Client: A tryptophan sits on a helix at the site I want to bind, in a helix-turn-helix transcriptional regulator from Gammaproteobacteria.

The target is: MATLTTNIRFIRLPEVIRTSGLSRSQIYRLCASGHFPQSVKLGEATAAWVEAEIQQWCAAQVAARNEQEAA

My starting nanobody is: EVQVVESGGGLVQPGGSLRLSCAASGFSMSFSNYAVGWYRQAPGNQHERVAIIFWSFHTLYPDSVKGRFTISRDNAKNTGYLQMNSLKSEDTAVYYCAALGSLDSGKAYWGQGTQVTVSS

Predicted complex (target, then binder):
């Protein structure tokens, strides 16, 4: 059984940068345009991302590249 | 064997609506662990993602379709949906469904596509 559906991990911006390879400004720009998962507000000044959504987003980018290259 | 099949395409007038379905089968892991994406390709263009729904039901839309398109999923039926409202001629394309795995699986499963034509 896959473990993605039973575990939620919140990660902060530094780890989002490491995982995605995007810069801080790119992450916020892509969030605003609807091209990257939105952060979750955990408190008034605290935002984090769901790790599994970031991982699935990254997998989608790889899949799109592979499909375009195979064409 | 994993299969993903789109249906629901057709010819519709501007301002009309269509609902696309993405039926998935053959997964060794539960369908609920995959993200579902809808992509489109018009002649001469690269694929454009028009919606994605994650395992968590979080959804993303680009500005070009936000407010007009709605992605959803029914995990009990292994099916994803794309409701397309207020269709415009620029929405004319072949629409593809994809089931998108995690980085550790690396696998993506694509359908063969369904044509959507918006023309008066």
């Amino acid at each position: 059984m896959a473990t993605l559906t039973t575990n939620i991990r919140f990660i902060r911006l530094p780890e989002v940068i490491r995982t995605s390879g995007l810069s801080r400004s790119q992450i916020y720009r892509l969030c605003a345009s609807g091209h990257f998962p939105q952060s979750v507000k955990l408190g008034e000044a605290t935002a984090a991302w769901v790790e599994a959504e970031i991982q699935q987003w990254c997998a989608a980018q790889v899949a799109a590249r592979n499909e375009q290259e195979a064409a | 064997e994993v299969q993903v099949v789109e249906s629901g395409g057709g010819l519709v007038q501007p301002g009309g609506s269509l609902r696309l379905s993405c039926a998935a089968s053959g997964f060794s892991m539960s369908f609920s662990n995959y993200a579902v994406g809808w992509y489109r390709q018009a002649p001469g263009n690269q694929h454009e993602r028009v919606a994605i729904i994650f395992w968590s039901f979080h959804t993303l839309y680009p500005d070009s379709v936000k407010g007009r398109f709605t992605i959803s999923r029914d995990n009990a039926k292994n099916t994803g949906y794309l409701q397309m409202n207020s269709l415009k001629s620029e929405d004319t394309a072949v629409y593809y469904c994809a089931a998108l795995g995690s980085l550790d699986s690396g696998k993506a499963y694509w359908g063969q596509g369904t044509q959507v034509t918006v023309s008066s």

How do they meet?

Consultant: All the structures and binding outcomes here come from computation, and none from measurement. With each chain numbered sequentially, not by an antibody scheme, the binder's CDR2 lies against that tryptophan, Trp57, its helix and the target loop around Pro37. CDR1, CDR3 and the framework also touch the helix. Each trial edits the parent sequence, meaning the best design so far.

Client: Binder Leu103, in CDR3, rests against target Gln55 and Cys58. What does Leu103Ser do?

Consultant: The modelled interaction gets weaker. No reliable pose emerges, but serine may be too small and polar to replace leucine against the helix.

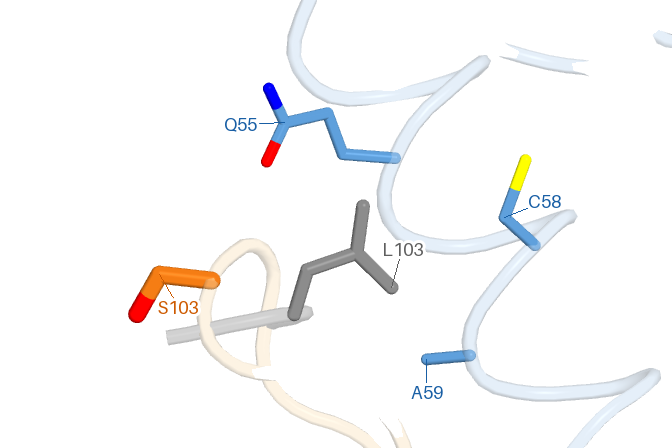
Leu103Ser is shown with the old side chain in gray, the new one in orange, and target Gln55, Cys58 and Ala59 in blue. The close-ups each come from a single predicted structure, whose polar contacts are dashed; the description keeps to bonds found in a majority of the models.

Client: In CDR2, Leu60 touches target Phe36 and Pro37. How does Leu60Ile fare?

Consultant: It ranks about the same, so leucine stays. Isoleucine shifts along the target loop to Gly34, His35 and Phe36, apparently trading one nonpolar fit for a comparable one.

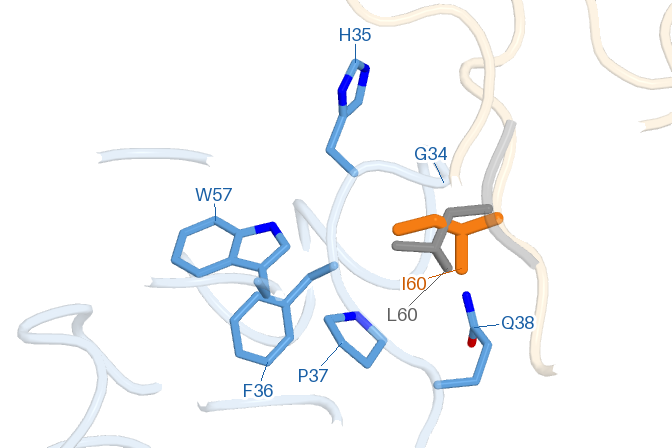
Leu60Ile is shown with target residues Gly34 to Gln38 and Trp57.

Client: What about Leu103Asp, replacing the leucine beside target Gln55 and Cys58?

Consultant: That is predicted to destabilize the complex. The pose is uncertain, though a charge probably pays a price for shedding water where a hydrocarbon sits comfortably.

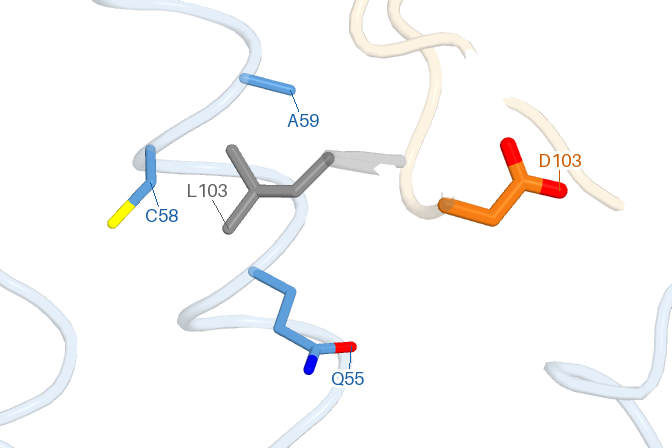
Leu103Asp is overlaid on the earlier design's pose, beside target Gln55, Cys58 and Ala59.

Client: His58 in CDR2 contacts target Pro37, Gln38 and Glu53, and hydrogen-bonds to the Gln38 backbone. What happens with His58Arg?

Consultant: Predicted affinity decreases. With no dependable pose, I can only suggest that the longer arginine struggles to reproduce that backbone bond.

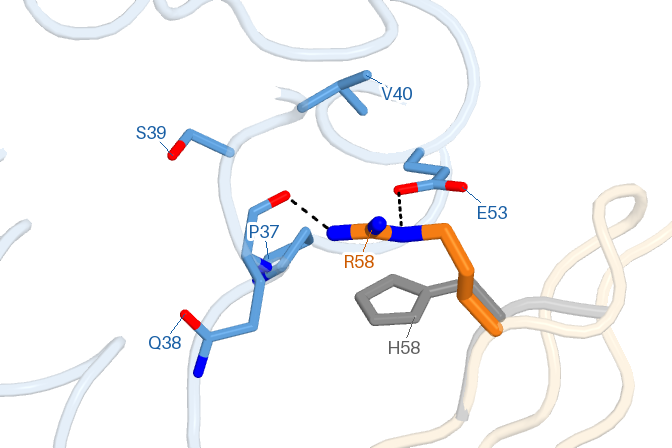
His58Arg is shown with target residues Pro37 to Val40 and Glu53.

Client: And Leu60Gln, where the leucine meets target Phe36 and Pro37?

Consultant: The modelled interface deteriorates sharply. The variant cannot be placed with confidence, but a polar amide is plausibly a poor substitute for leucine against these nonpolar residues.

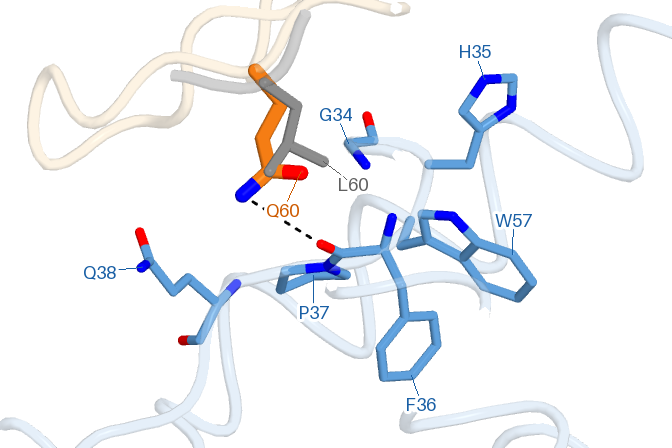
Leu60Gln appears beside target residues Gly34 to Gln38 and Trp57.

Client: Met29 in CDR1 only grazes target Ala2. What comes of Met29Asp?

Consultant: Predicted affinity increases, and the edit enters the parent sequence. Aspartate makes no lasting contact with the target, while binder Leu60 gains one with target Gly34. These contacts do not clearly explain the gain.

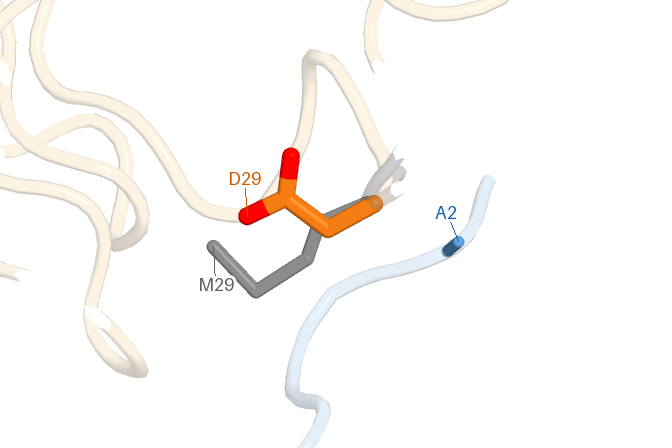
Met29Asp is shown with target Ala2.

Client: How about His58Phe, at the histidine lying between target Pro37, Gln38 and Glu53?

Consultant: It ranks far lower, and no trustworthy pose is available. Phenylalanine keeps a flat ring but lacks histidine's hydrogen-bonding nitrogens, which suggests that a ring alone is insufficient.

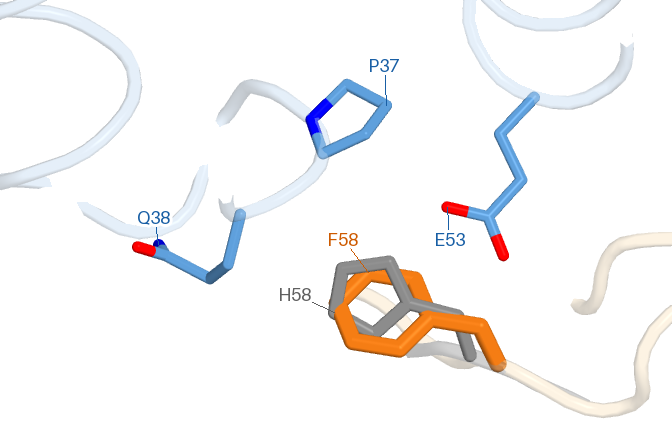
His58Phe appears with target Pro37, Gln38 and Glu53.

Client: This trial pairs Tyr34Lys in CDR1 with Leu100Ile in CDR3. The tyrosine just brushes target Gln56, and the leucine sits on target Ala60. What is the result?

Consultant: The modelled interface improves, and both edits are carried forward. Lysine still only skims target Gln56, while isoleucine covers target Ala59 as well as Ala60. Its branched shape may suit the surface these small alanines offer, but neither edit can be credited separately.

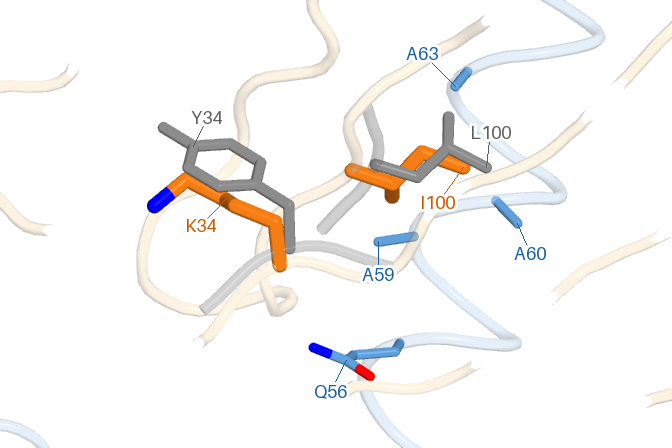
Leu100Ile and Tyr34Lys are shown with target Gln56, Ala59, Ala60 and Ala63.

Client: Phe54 in CDR2 nestles against target Pro37, Glu53, Gln56 and Trp57. What does Phe54Pro do?

Consultant: The modelled interaction gets much weaker. The new contacts are unresolved, but proline removes an aromatic ring spanning the target's loop and helix, and it may also distort the CDR2 backbone.

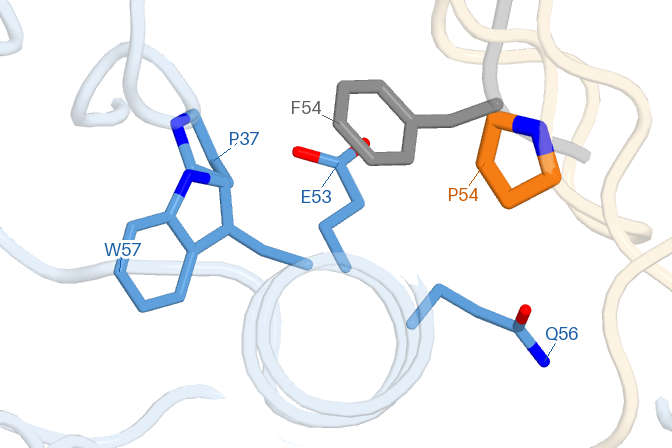
Phe54Pro is shown among target Pro37, Glu53, Gln56 and Trp57.

Client: Suppose His58Arg is made in the current parent sequence, where histidine still touches target Pro37, Gln38 and Glu53?

Consultant: Predicted affinity decreases steeply. Arginine touches the same residues and forms a salt bridge with target Glu53, but loses the bond to the target's Gln38 backbone. The charge pair apparently cannot make up for histidine's fit.

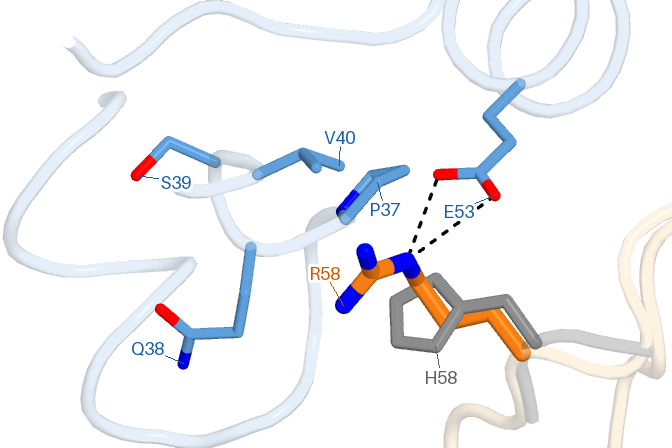
His58Arg appears beside target Pro37, Gln38, Ser39, Val40 and Glu53.

Client: And His58Thr, replacing that same link to the target's Gln38 backbone?

Consultant: It is predicted to destabilize the complex greatly. Threonine touches and hydrogen-bonds to target Glu53 but loses target Pro37 and Gln38, probably because it is too short to reach the loop.

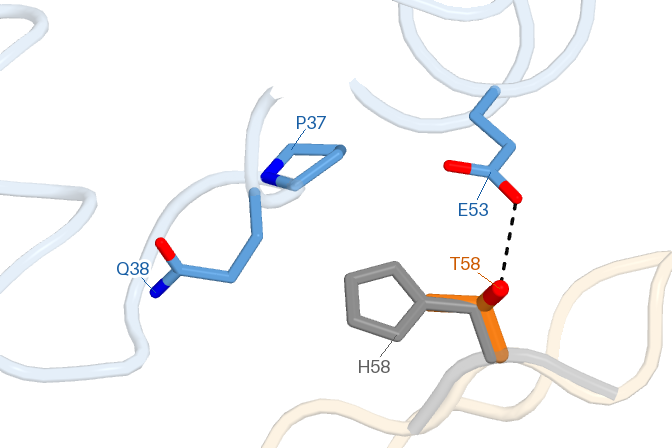
His58Thr is shown with target Pro37, Gln38 and Glu53.

Client: What of Phe54Met with Leu103Gln? The phenylalanine meets target Pro37, Glu53, Gln56 and Trp57, and the leucine now lies on target Gln55, Cys58 and Ala59.

Consultant: The pair ranks lower. Methionine keeps the helix contacts but loses target Pro37, and glutamine finds no stable partner. Either loss of nonpolar contact could be responsible.

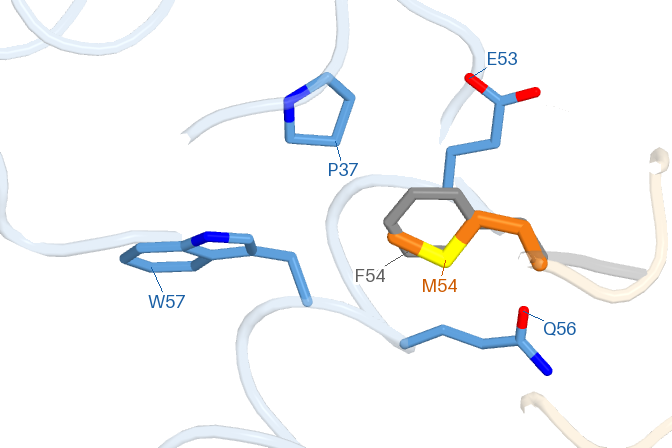
Phe54Met appears with target Pro37, Glu53, Gln56 and Trp57.

Client: Trp55 in CDR2 touches target Ile8, Ala52 and Gln56, with a backbone hydrogen bond to Gln56. How does Trp55Phe fare alongside His58Lys, at the histidine by target Pro37, Gln38 and Glu53?

Consultant: Predicted affinity is essentially unchanged, so the parent sequence stays. Phenylalanine keeps the backbone bond and contacts target Thr6, Val50, Ala52 and Gln56. Lysine touches target Glu53 and hydrogen-bonds to target Gln38, though no longer through that residue's backbone. It loses target Pro37, and binder Leu60 loses target Gly34. From this trial alone, the edits could be neutral or could offset each other.

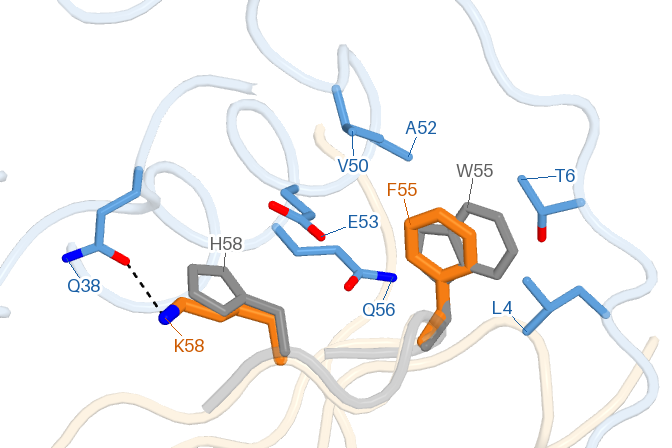
Trp55Phe and His58Lys are shown with target Thr6, Gln38, Val50, Ala52, Glu53 and Gln56.

Client: And Trp55Phe by itself, replacing the tryptophan against target Ile8, Ala52 and Gln56?

Consultant: The modelled interaction gets stronger, and the edit is kept. Phenylalanine retains those contacts and the backbone bond and adds target Val50, so the smaller ring seems to fit this nonpolar patch better. That also suggests His58Lys cancels a benefit in the paired trial.

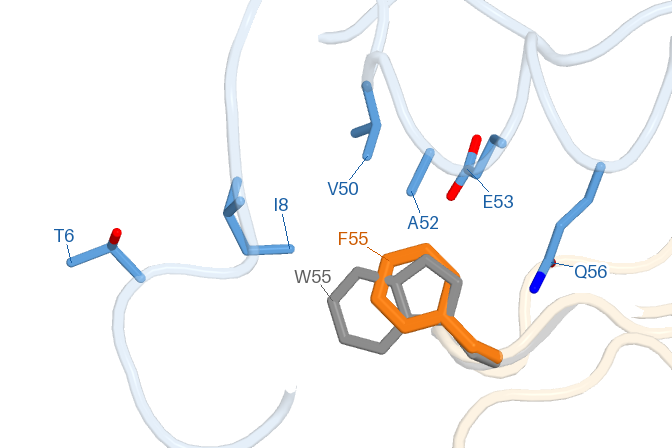
Trp55Phe appears among target Thr6, Ile8, Val50, Ala52, Glu53 and Gln56.

Client: What about Ser30Tyr with Phe54Gln? The CDR1 serine has no regular partner on the target, while the phenylalanine contacts target Pro37, Glu53, Gln56 and Trp57.

Consultant: The modelled interface deteriorates severely. Tyrosine finds no regular partner either, and glutamine keeps only target Glu53, hydrogen-bonding to its backbone. Elsewhere, binder Phe55 trades target Val50 for Thr6, binder Leu60 loses target Gly34, and binder Tyr39 touches target Ala64 and bonds to the target's Ala60 backbone. Losing the ring at position 54 is the likelier cause, although this trial does not isolate it.

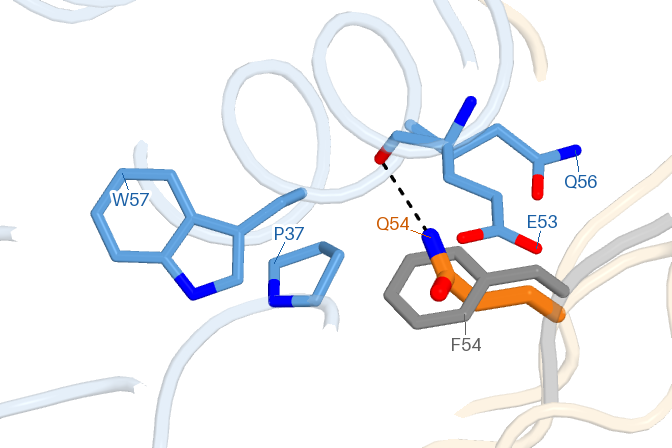
Phe54Gln is shown beside target Pro37, Glu53, Gln56 and Trp57.

Client: Asn33 in CDR1 makes a backbone hydrogen bond to target Gln56, and binder Leu60 lies on target Gly34, Phe36 and Pro37. What do Asn33Asp and Leu60Gln do together?

Consultant: The variant ranks much lower. Aspartate keeps the backbone bond and adds hydrogen bonds to target Thr6. Glutamine touches target His35, Phe36 and Pro37 and bonds to the Phe36 backbone. New hydrogen bonds must compete with water, and may not repay the loss of leucine. Leu60Gln is the main suspect given its earlier result alone, while the effect of Asn33Asp remains unknown.

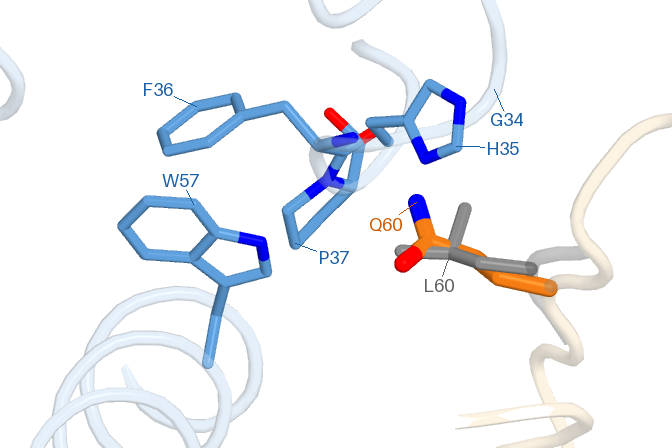
Leu60Gln is shown with target residues Gly34 to Pro37 and Trp57.

Client: Which design comes out best overall?

Consultant: The one carrying Met29Asp, Tyr34Lys, Trp55Phe and Leu100Ile, which ranks far higher than the start in the predictions.

Its sequence is: EVQVVESGGGLVQPGGSLRLSCAASGFSDSFSNKAVGWYRQAPGNQHERVAIIFFSFHTLYPDSVKGRFTISRDNAKNTGYLQMNSLKSEDTAVYYCAAIGSLDSGKAYWGQGTQVTVSS

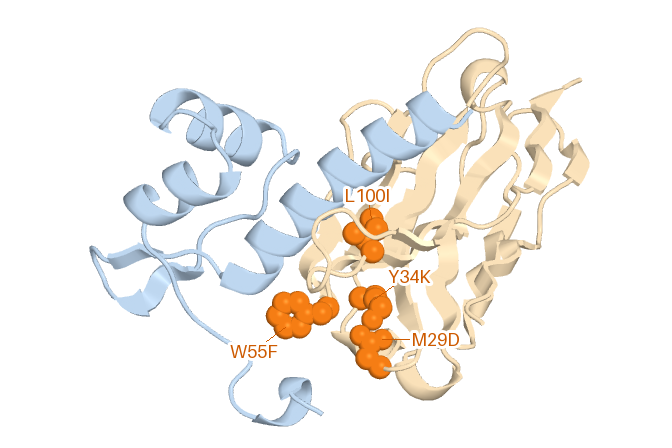
The whole final complex is shown with the target in pale blue, the binder in pale orange and the side chains that differ from the start as orange spheres.

Client: So what does this target want from a binder?

Consultant: The predictions favor a CDR2 that holds the target's loop and helix together. That means binder Phe54 against target Pro37 and Trp57, phenylalanine over tryptophan at binder position 55 by target Ile8 and Val50, and binder His58 bonding to the target's Gln38 backbone. Binder position 60 suits leucine or isoleucine.

Along the helix, they favor a nonpolar side chain at binder position 100, with isoleucine supported only together with binder Lys34. They also prefer leucine to serine or aspartate at binder position 103, although that leucine is not among the final design's contacts, and aspartate to methionine at binder position 29, for unclear reasons.

The edits they disfavor remove the ring at binder position 54, put glutamine at 60, or swap the histidine at 58 for arginine, phenylalanine, threonine or probably lysine. At these positions, the predictions favor keeping the existing fit even when a replacement offers a new hydrogen bond or salt bridge.